Interviewer: The target is a DUF4375 domain-containing protein from Capnocytophaga.

Target sequence: MPTTEKSPEFYKHYPALFHAYFPTVSAETLRLLCKAGYTYYNAVLCLDALVDEGDTKALVEMLTLQEETIKILTSIYGYKSSFWELWQQRKAEYFKAIQTEKRLLTTPEVSFEQYSSLADDKSAFGKIAIDSLWIQSNTLTE

Starting minibinder sequence: MSSDEIWSSLRKAAIEILKELNLSGEELREKIKELKKKVKKEAEKKNQEGSPLLAMFVRVAEEVAEYERR

Folding the sequences together gives this model.
Amino acid sequence: MPTTEKSPEFYKHYPALFHAYFPTVSAETLRLLCKAGYTYYNAVLCLDALVDEGDTKALVEMLTLQEETIKILTSIYGYKSSFWELWQQRKAEYFKAIQTEKRLLTTPEVSFEQYSSLADDKSAFGKIAIDSLWIQSNTLTE
Amino acid sequence: MSSDEIWSSLRKAAIEILKELNLSGEELREKIKELKKKVKKEAEKKNQEGSPLLAMFVRVAEEVAEYERR
Repeated sequence: MPTTEKSPEFYKHYPALFHAYFPTVSAETLRLLCKAGYTYYNAVLCLDALVDEGDTKALVEMLTLQEETIKILTSIYGYKSSFWELWQQRKAEYFKAIQTEKRLLTTPEVSFEQYSSLADDKSAFGKIAIDSLWIQSNTLTE
Repeated sequence: MSSDEIWSSLRKAAIEILKELNLSGEELREKIKELKKKVKKEAEKKNQEGSPLLAMFVRVAEEVAEYERR
């Protein structure tokens, strides 16, 4: 089953890896997005531990990290920003993907195509990085 | 181009490159380690120029490696 890779050094600056596509996003905003992204990445790791291993201690940490993520993002996006619609959409995609993954646990053979599709559906962290940069870039050009 | 279209385009390109390379097992895992170091160094540069395709390729390569281990 697809799981979130535990590579914190790789994910610490993940939004910055896409900055070339969104050059109008300021260095300060990028720094905040990287901080929010890393906090969210760690929240997703806690969610995986809760869902996959039943580690109920991870629940409190996950909620704490998600709250911190929201605080950082709120400093960038006002409550009326279209960013929040994308944020909710990515969360819904992730929860649907977890349900699909649970069903596939009973499947004896999973093709690479099925596995890859599930991994894509579970990619809320990566998609949010691009969403956040895209909204910032388009807001500046509006 | 929407943010969804940007993500999908990068992912499709990364999958095509990975298929062409035909890496598996230890070769794939070593390549992932090498590329993660490169991505980290690029993210730490002053100009902070990233490589979106490289970033997506590492992610897709990790998916393949995880699939192989199941």

Designer: Every structure and binding outcome here comes from a computer prediction, not a measurement.

Interviewer: What does Lys46Ser do, in a loop of the binder?

Designer: It ranks about level with the starting design, which remains the reference, meaning the best so far. Neither side chain keeps a steady contact with the target. Elsewhere, binder Pro52 picks up target Ala20 and binder Arg59 hydrogen-bonds to target Tyr14, without apparent benefit.

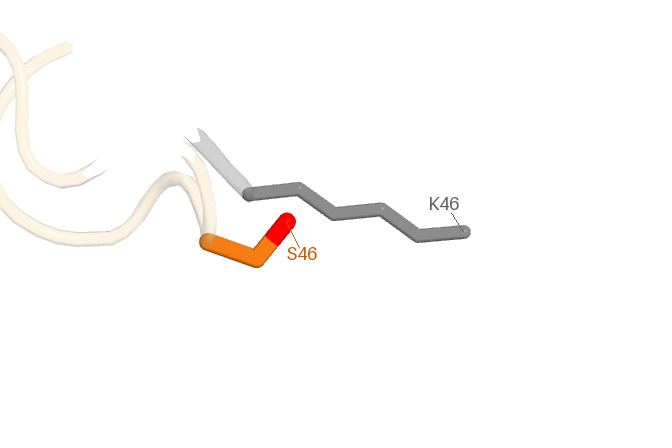
Lys46Ser, with no target residue near enough to draw; close-ups show the old side chain in gray, the new in orange and target residues in blue. Each close-up shows one of several predicted models, with close polar atoms joined by dashes; a bond that most other predictions lack is treated as absent in the text.

Interviewer: And Pro52Asn, early in the binder's third helix?

Designer: That is a large predicted loss, so proline stays. Both residues rest against target Phe18 and Tyr21, and asparagine even adds a backbone hydrogen bond to target Leu17. The contacts alone don't explain the drop. Proline's rigid, nonpolar ring may both steady the start of the helix and suit these aromatic neighbours.

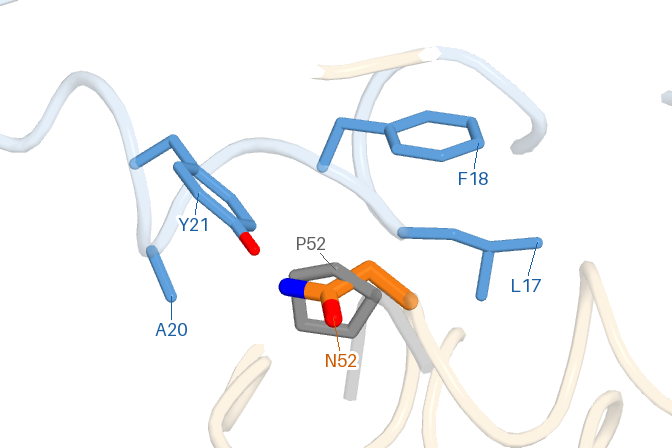
Pro52Asn beside target Leu17, Phe18, Ala20 and Tyr21.

Interviewer: What about Ser51Ala, one position earlier?

Designer: It ranks higher and becomes the reference. Serine only grazes target Leu17, whereas alanine packs against it. A methyl group probably suits that hydrophobic side chain better than a hydroxyl does.

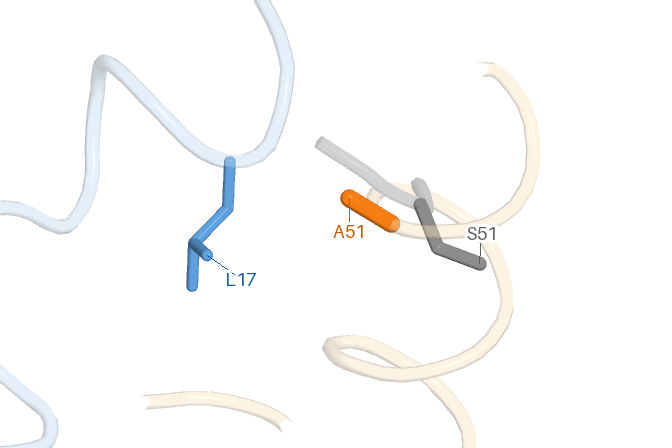
Ser51Ala next to target Leu17.

Interviewer: How does Ala43Gly fare, in the second helix?

Designer: The prediction hardly moves, and alanine is kept. Glycine has no side chain to take over alanine's contact with target Leu17. Binder Glu66 also leaves target Tyr115, while binder Glu62 gains a hydrogen bond to target Tyr11. The methyl at 43 seems dispensable.

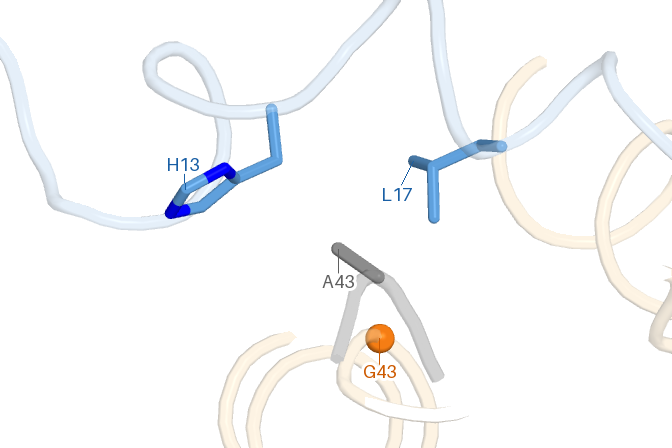
Ala43Gly with target His13 and Leu17.

Interviewer: This round pairs Arg11Tyr in the first helix with Glu66Tyr in the third. What happens?

Designer: The pair comes out behind in the prediction and is dropped. Binder Arg11 forms a salt bridge with target Asp120 and hydrogen-bonds to both the side chain and backbone of target Ser116. Tyrosine keeps the backbone bond and leans on Asp120, but loses the rest. At 66, tyrosine trades glutamate's hydrogen bond and packing with target Tyr115 for contact with target Pro2. Binder Val64 and Tyr67 lose contacts too. Either substitution could be responsible.

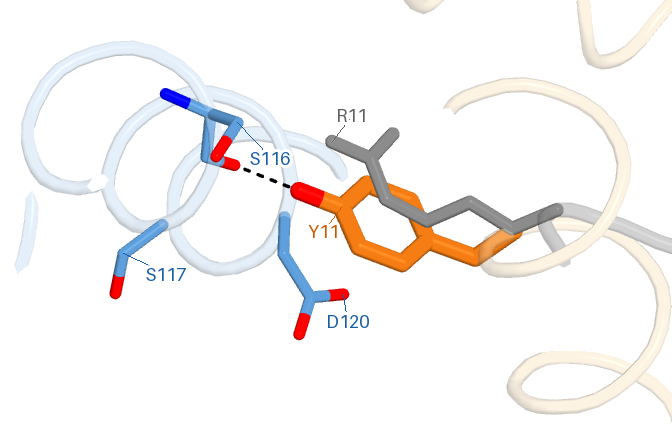
Arg11Tyr with target Ser116, Ser117 and Asp120.

Interviewer: What does Glu66Asp do by itself?

Designer: It ranks much the same, so the reference stands. The shorter aspartate still touches target Tyr115 but no longer hydrogen-bonds to it, suggesting that this bond contributes little.

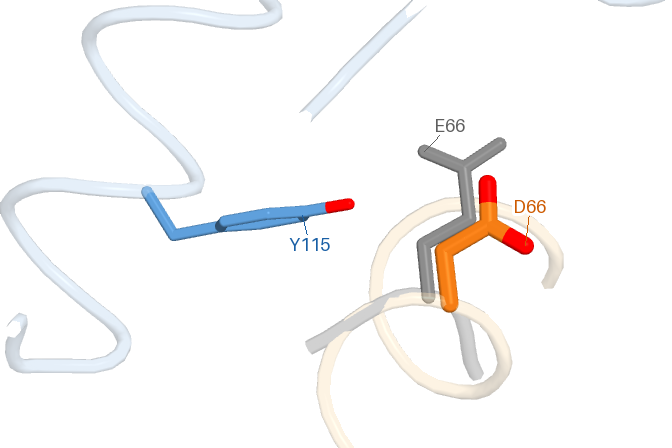
Glu66Asp beside target Tyr115.

Interviewer: And Asp4Asn, near the start of the first helix?

Designer: There is no clear predicted gain or loss, and aspartate stays. Its salt bridge with target Arg90 becomes a hydrogen bond from the neutral amide. A polar partner for that arginine appears to be enough.

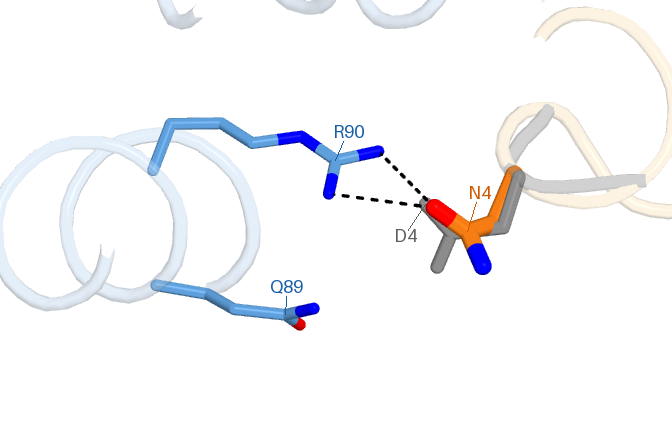
Asp4Asn with target Gln89 and Arg90.

Interviewer: What comes of Lys40Ile, in the second helix?

Designer: It comes out about even and isn't adopted. Lysine just brushes target Glu9, while isoleucine settles against both Glu9 and Phe10. However, binder Ala51 loses its contact with target Leu17, which may offset the new packing.

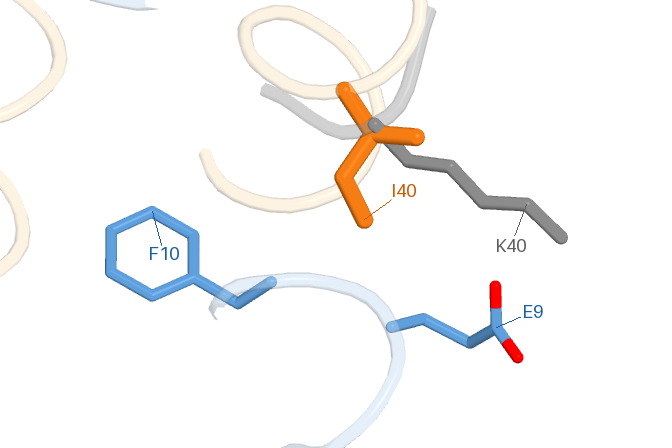
Lys40Ile next to target Glu9 and Phe10.

Interviewer: Suppose Lys40Ile and Lys46Ser are made together?

Designer: Together they are predicted to stabilize the complex, and both enter the reference. Isoleucine again covers target Glu9 and Phe10, and serine now skims target Ala16, His19 and Leu30, where lysine had no lasting contact. Binder Ala43 reaches target His13, binder Asn47 meets target His19, and binder Glu63 hydrogen-bonds to target Ser116. Neither substitution helped alone, although Lys46Ser was tried before Ala51 was present. The combination may let the second helix and its adjoining loop sit closer.

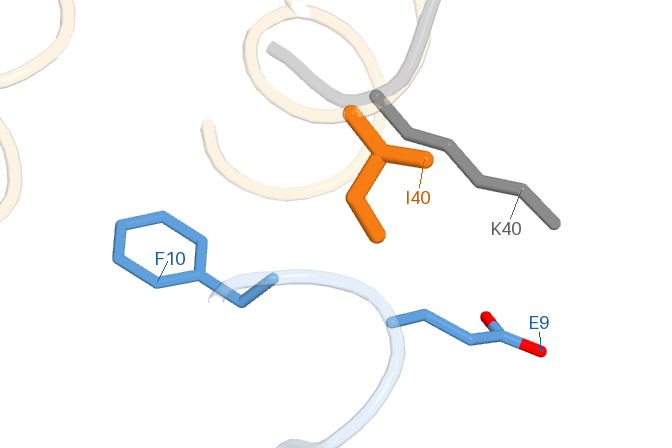
Lys40Ile, from the paired substitution, with target Glu9 and Phe10.

Interviewer: What about Ala55Tyr, in the third helix?

Designer: It ranks lower, so alanine is retained. Alanine touches target Leu17, whereas tyrosine spreads across Phe10, Tyr14, Leu17 and Phe18 and hydrogen-bonds to Tyr14. But binder Ser3 parts from target Trp134, binder Leu10 from target Phe18, and binder Arg59 from target Tyr14. The bulky ring probably makes its own contacts by displacing others.

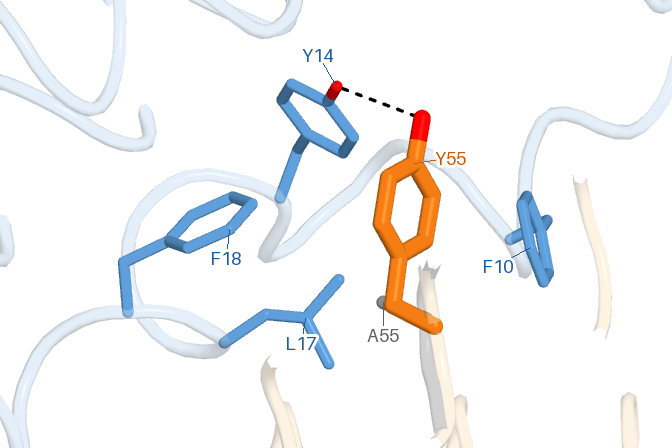
Ala55Tyr among target Phe10, Tyr14, Leu17 and Phe18.

Interviewer: Further along that helix, what does Glu62Lys do?

Designer: The ranking is essentially unchanged, and so is the reference. Binder Glu62 sits near target Glu5, a like charge, and lysine turns that into packing and a salt bridge. The better charge match brings no evident reward, perhaps because water screens this spot.

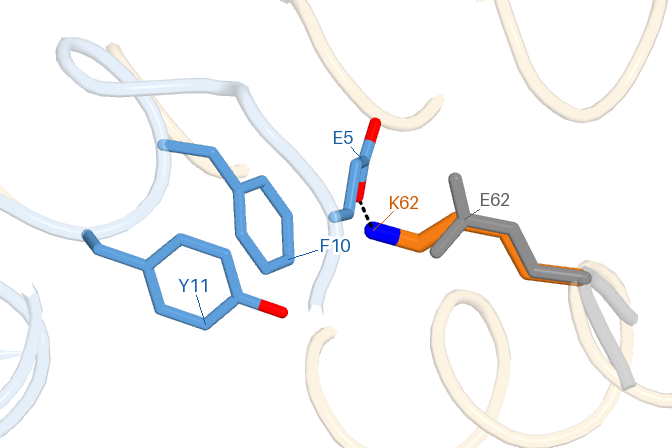
Glu62Lys with target Glu5, Phe10 and Tyr11.

Interviewer: And Glu62Asp?

Designer: That is predicted to destabilize the complex, so glutamate stays. Aspartate remains near target Glu5, while binder Ala43, Asn47 and Pro52 lose touch with target His13, His19 and Leu17, respectively. Charge alone can't explain this, since glutamate is also negative. Aspartate is shorter and less suited to helices than glutamate or lysine, which may shift the binder's fit.

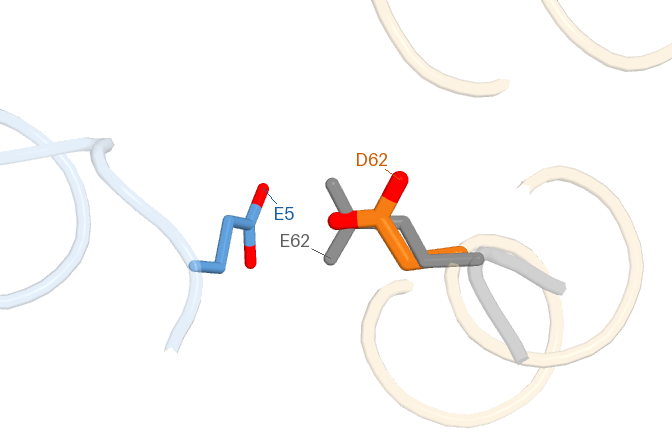
Glu62Asp near target Glu5.

Interviewer: How does Pro52Phe turn out?

Designer: It falls far behind in the prediction and is discarded. Proline nestles against target Leu17, Phe18 and Tyr21. With phenylalanine, the binder can't be placed reliably, so there are no new contacts to interpret. As with asparagine, losing the compact, rigid ring may be the problem, and hydrophobicity alone doesn't seem to replace it.

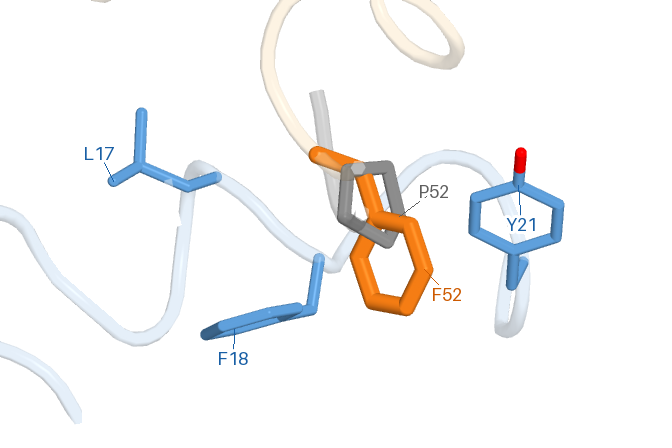
Pro52Phe with target Leu17, Phe18 and Tyr21.

Interviewer: What about Arg59Thr, in the middle of the third helix?

Designer: It gives a predicted gain and is carried forward as the reference. Arginine hydrogen-bonds to target Tyr14 and Ser123, and threonine keeps only the Tyr14 bond. Binder Pro52 gains target Ala20, binder Ala55 gains target Phe18, and binder Glu62 bonds to target Tyr11. Meanwhile, binder Ala51 and Pro52 leave target Leu17, and binder Ala43 leaves target His13. The smaller side chain may let the helix seat better, though this mixed exchange doesn't establish that.

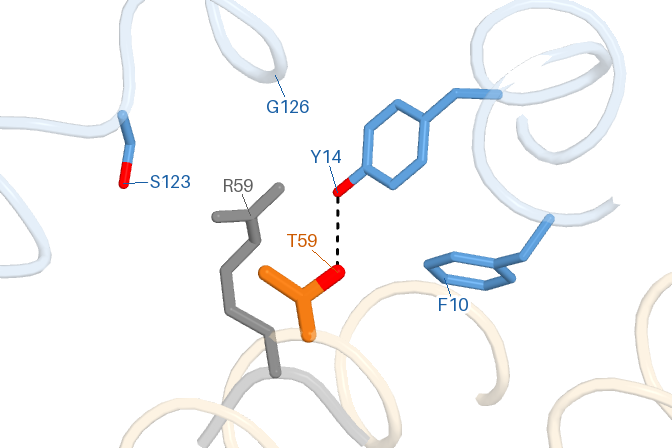
Arg59Thr with target Phe10, Tyr14, Ser123 and Gly126.

Interviewer: Back in the first helix, what does Arg11Leu do?

Designer: It ranks far lower, and arginine is kept. Leucine still touches target Asp120, but can form neither the salt bridge nor the hydrogen bonds to target Ser116. Binder Ile15 and Lys19 now meet target Phe112, while binder Val64 loses it and binder Tyr67 slips from target Val110 and Ser111. The round containing Arg11Tyr showed a similar shift, so arginine's polar bonds probably help position this whole region.

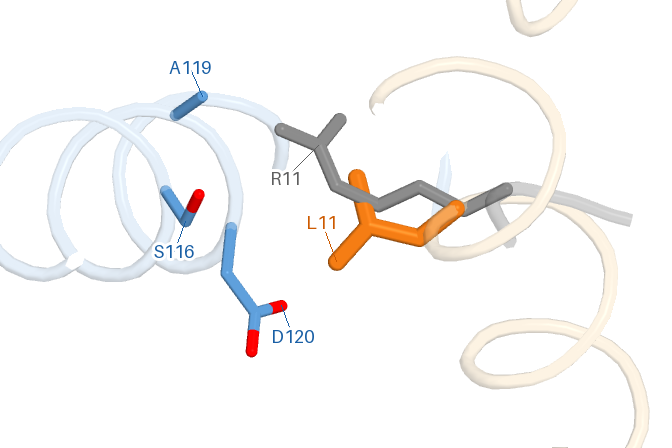
Arg11Leu beside target Ser116, Ala119 and Asp120.

Interviewer: And Asp4Gln?

Designer: The prediction is close to a tie, leaving the reference in place. Like asparagine, glutamine replaces the salt bridge to target Arg90 with a hydrogen bond, and binder Glu66 also comes to rest on target Tyr115. Position 4 seems to tolerate modest changes in both length and charge.

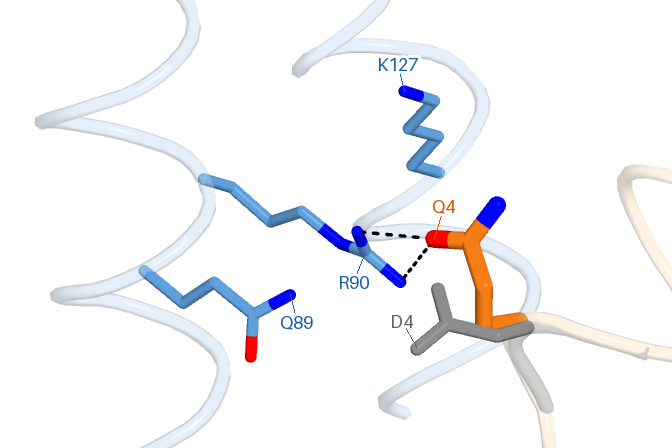
Asp4Gln with target Gln89, Arg90 and Lys127.

Interviewer: What happens with Arg70Trp, at the binder's C-terminus?

Designer: It ranks neither clearly higher nor lower and isn't taken up. Arginine lies against target Val110 and Tyr115. Tryptophan keeps those and extends to Glu101, Leu104, Leu105 and Leu118. This largely hydrophobic patch looks suitable for an indole ring, so the contacts don't explain the flat result, though a mobile chain end may hold such packing only loosely.

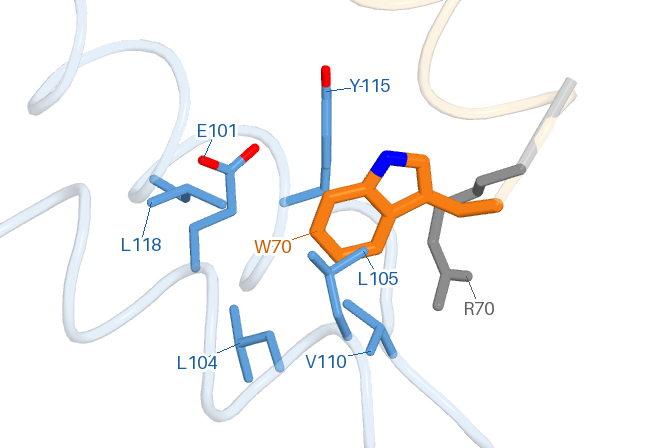
Arg70Trp among target Glu101, Leu104, Leu105, Val110, Tyr115 and Leu118.

Interviewer: How about Lys36Pro, within the second helix?

Designer: The result is a predicted loss, so lysine remains. Both residues touch target Phe10, and binder Glu62 even gains contact with target Lys6. The likelier cause lies within the binder: proline lacks the backbone hydrogen needed for helical bonding and can distort a helix from the middle.

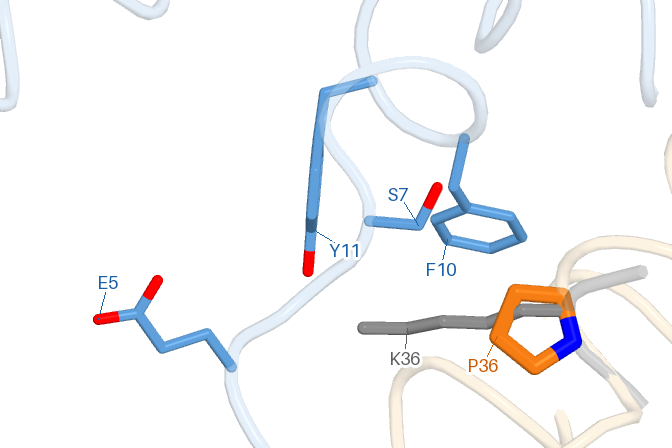
Lys36Pro with target Glu5, Ser7, Phe10 and Tyr11.

Interviewer: And Pro52Glu combined with Ala55Ile?

Designer: They are predicted to destabilize the complex greatly, and neither is kept. Glutamate retains proline's contacts with target Phe18 and Tyr21, loses Ala20 and adds a backbone hydrogen bond to Leu17. Isoleucine extends alanine's reach from target Leu17 and Phe18 to Phe10 and Tyr14. Yet binder Ile40 loses target Phe10, and binder Thr59 and Glu62 lose their bonds to target Tyr14 and Tyr11. The result fits earlier losses at both positions, but the blame can't be divided.

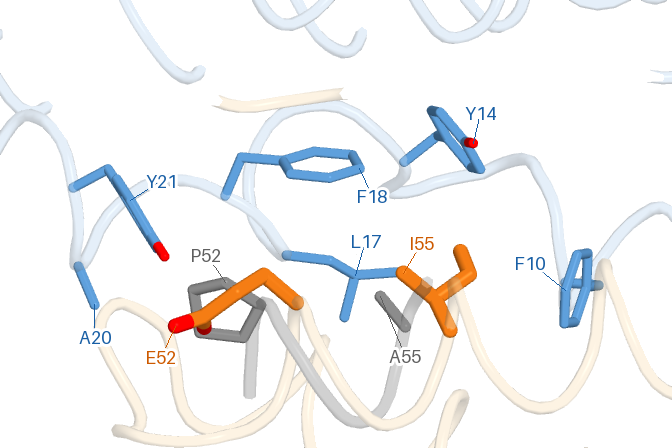
Pro52Glu and Ala55Ile with target Phe10, Tyr14, Leu17, Phe18, Ala20 and Tyr21.

Interviewer: Which design is best overall?

Designer: The one carrying Lys40Ile, Lys46Ser, Ser51Ala and Arg59Thr. It ranks far higher than the start, and its interface is predicted with confidence.

Final sequence: MSSDEIWSSLRKAAIEILKELNLSGEELREKIKELKKKVIKEAEKSNQEGAPLLAMFVTVAEEVAEYERR

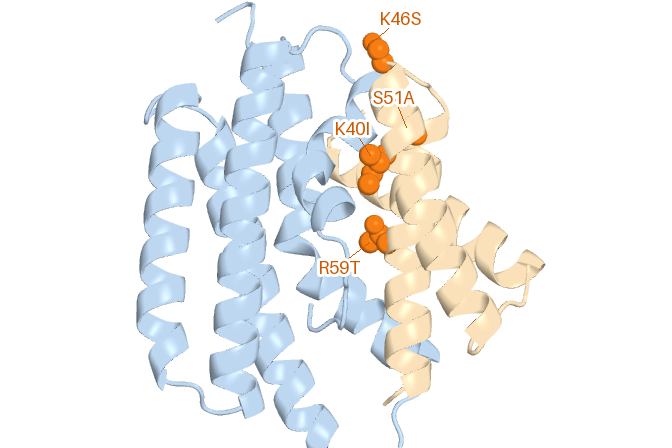
The final complex, with the target in pale blue, the binder in pale orange and side chains that differ from the start as orange spheres.

Interviewer: So what does this target want from a binder?

Designer: The predictions favor nonpolar side chains over target Phe10, Leu17, Phe18 and Tyr21, supplied by binder Leu10, Val39, Ile40, Pro52, Ala55 and Val58. Proline at 52 and a small residue at 55 look especially valuable. So does arginine at 11, bonding to target Ser116 and Asp120. They also favor alanine at 51, serine at 46 together with Ile40, and threonine at 59 facing target Tyr14.

Binder Ser3, Ile6 and Trp7 gather around target Ile130, and binder Val64 and Tyr67 cover target Phe112. These were never varied, so their importance is inferred from contacts alone. Positions 4, 43, 66 and 70 tolerate the single substitutions tried.

The predictions argue against replacing Pro52 or Arg11, adding bulk at 55, shortening Glu62 to aspartate, or putting proline inside the second helix. On this target they favor side chains that fit while preserving the surrounding interface, and extra contacts alone often bring no predicted gain.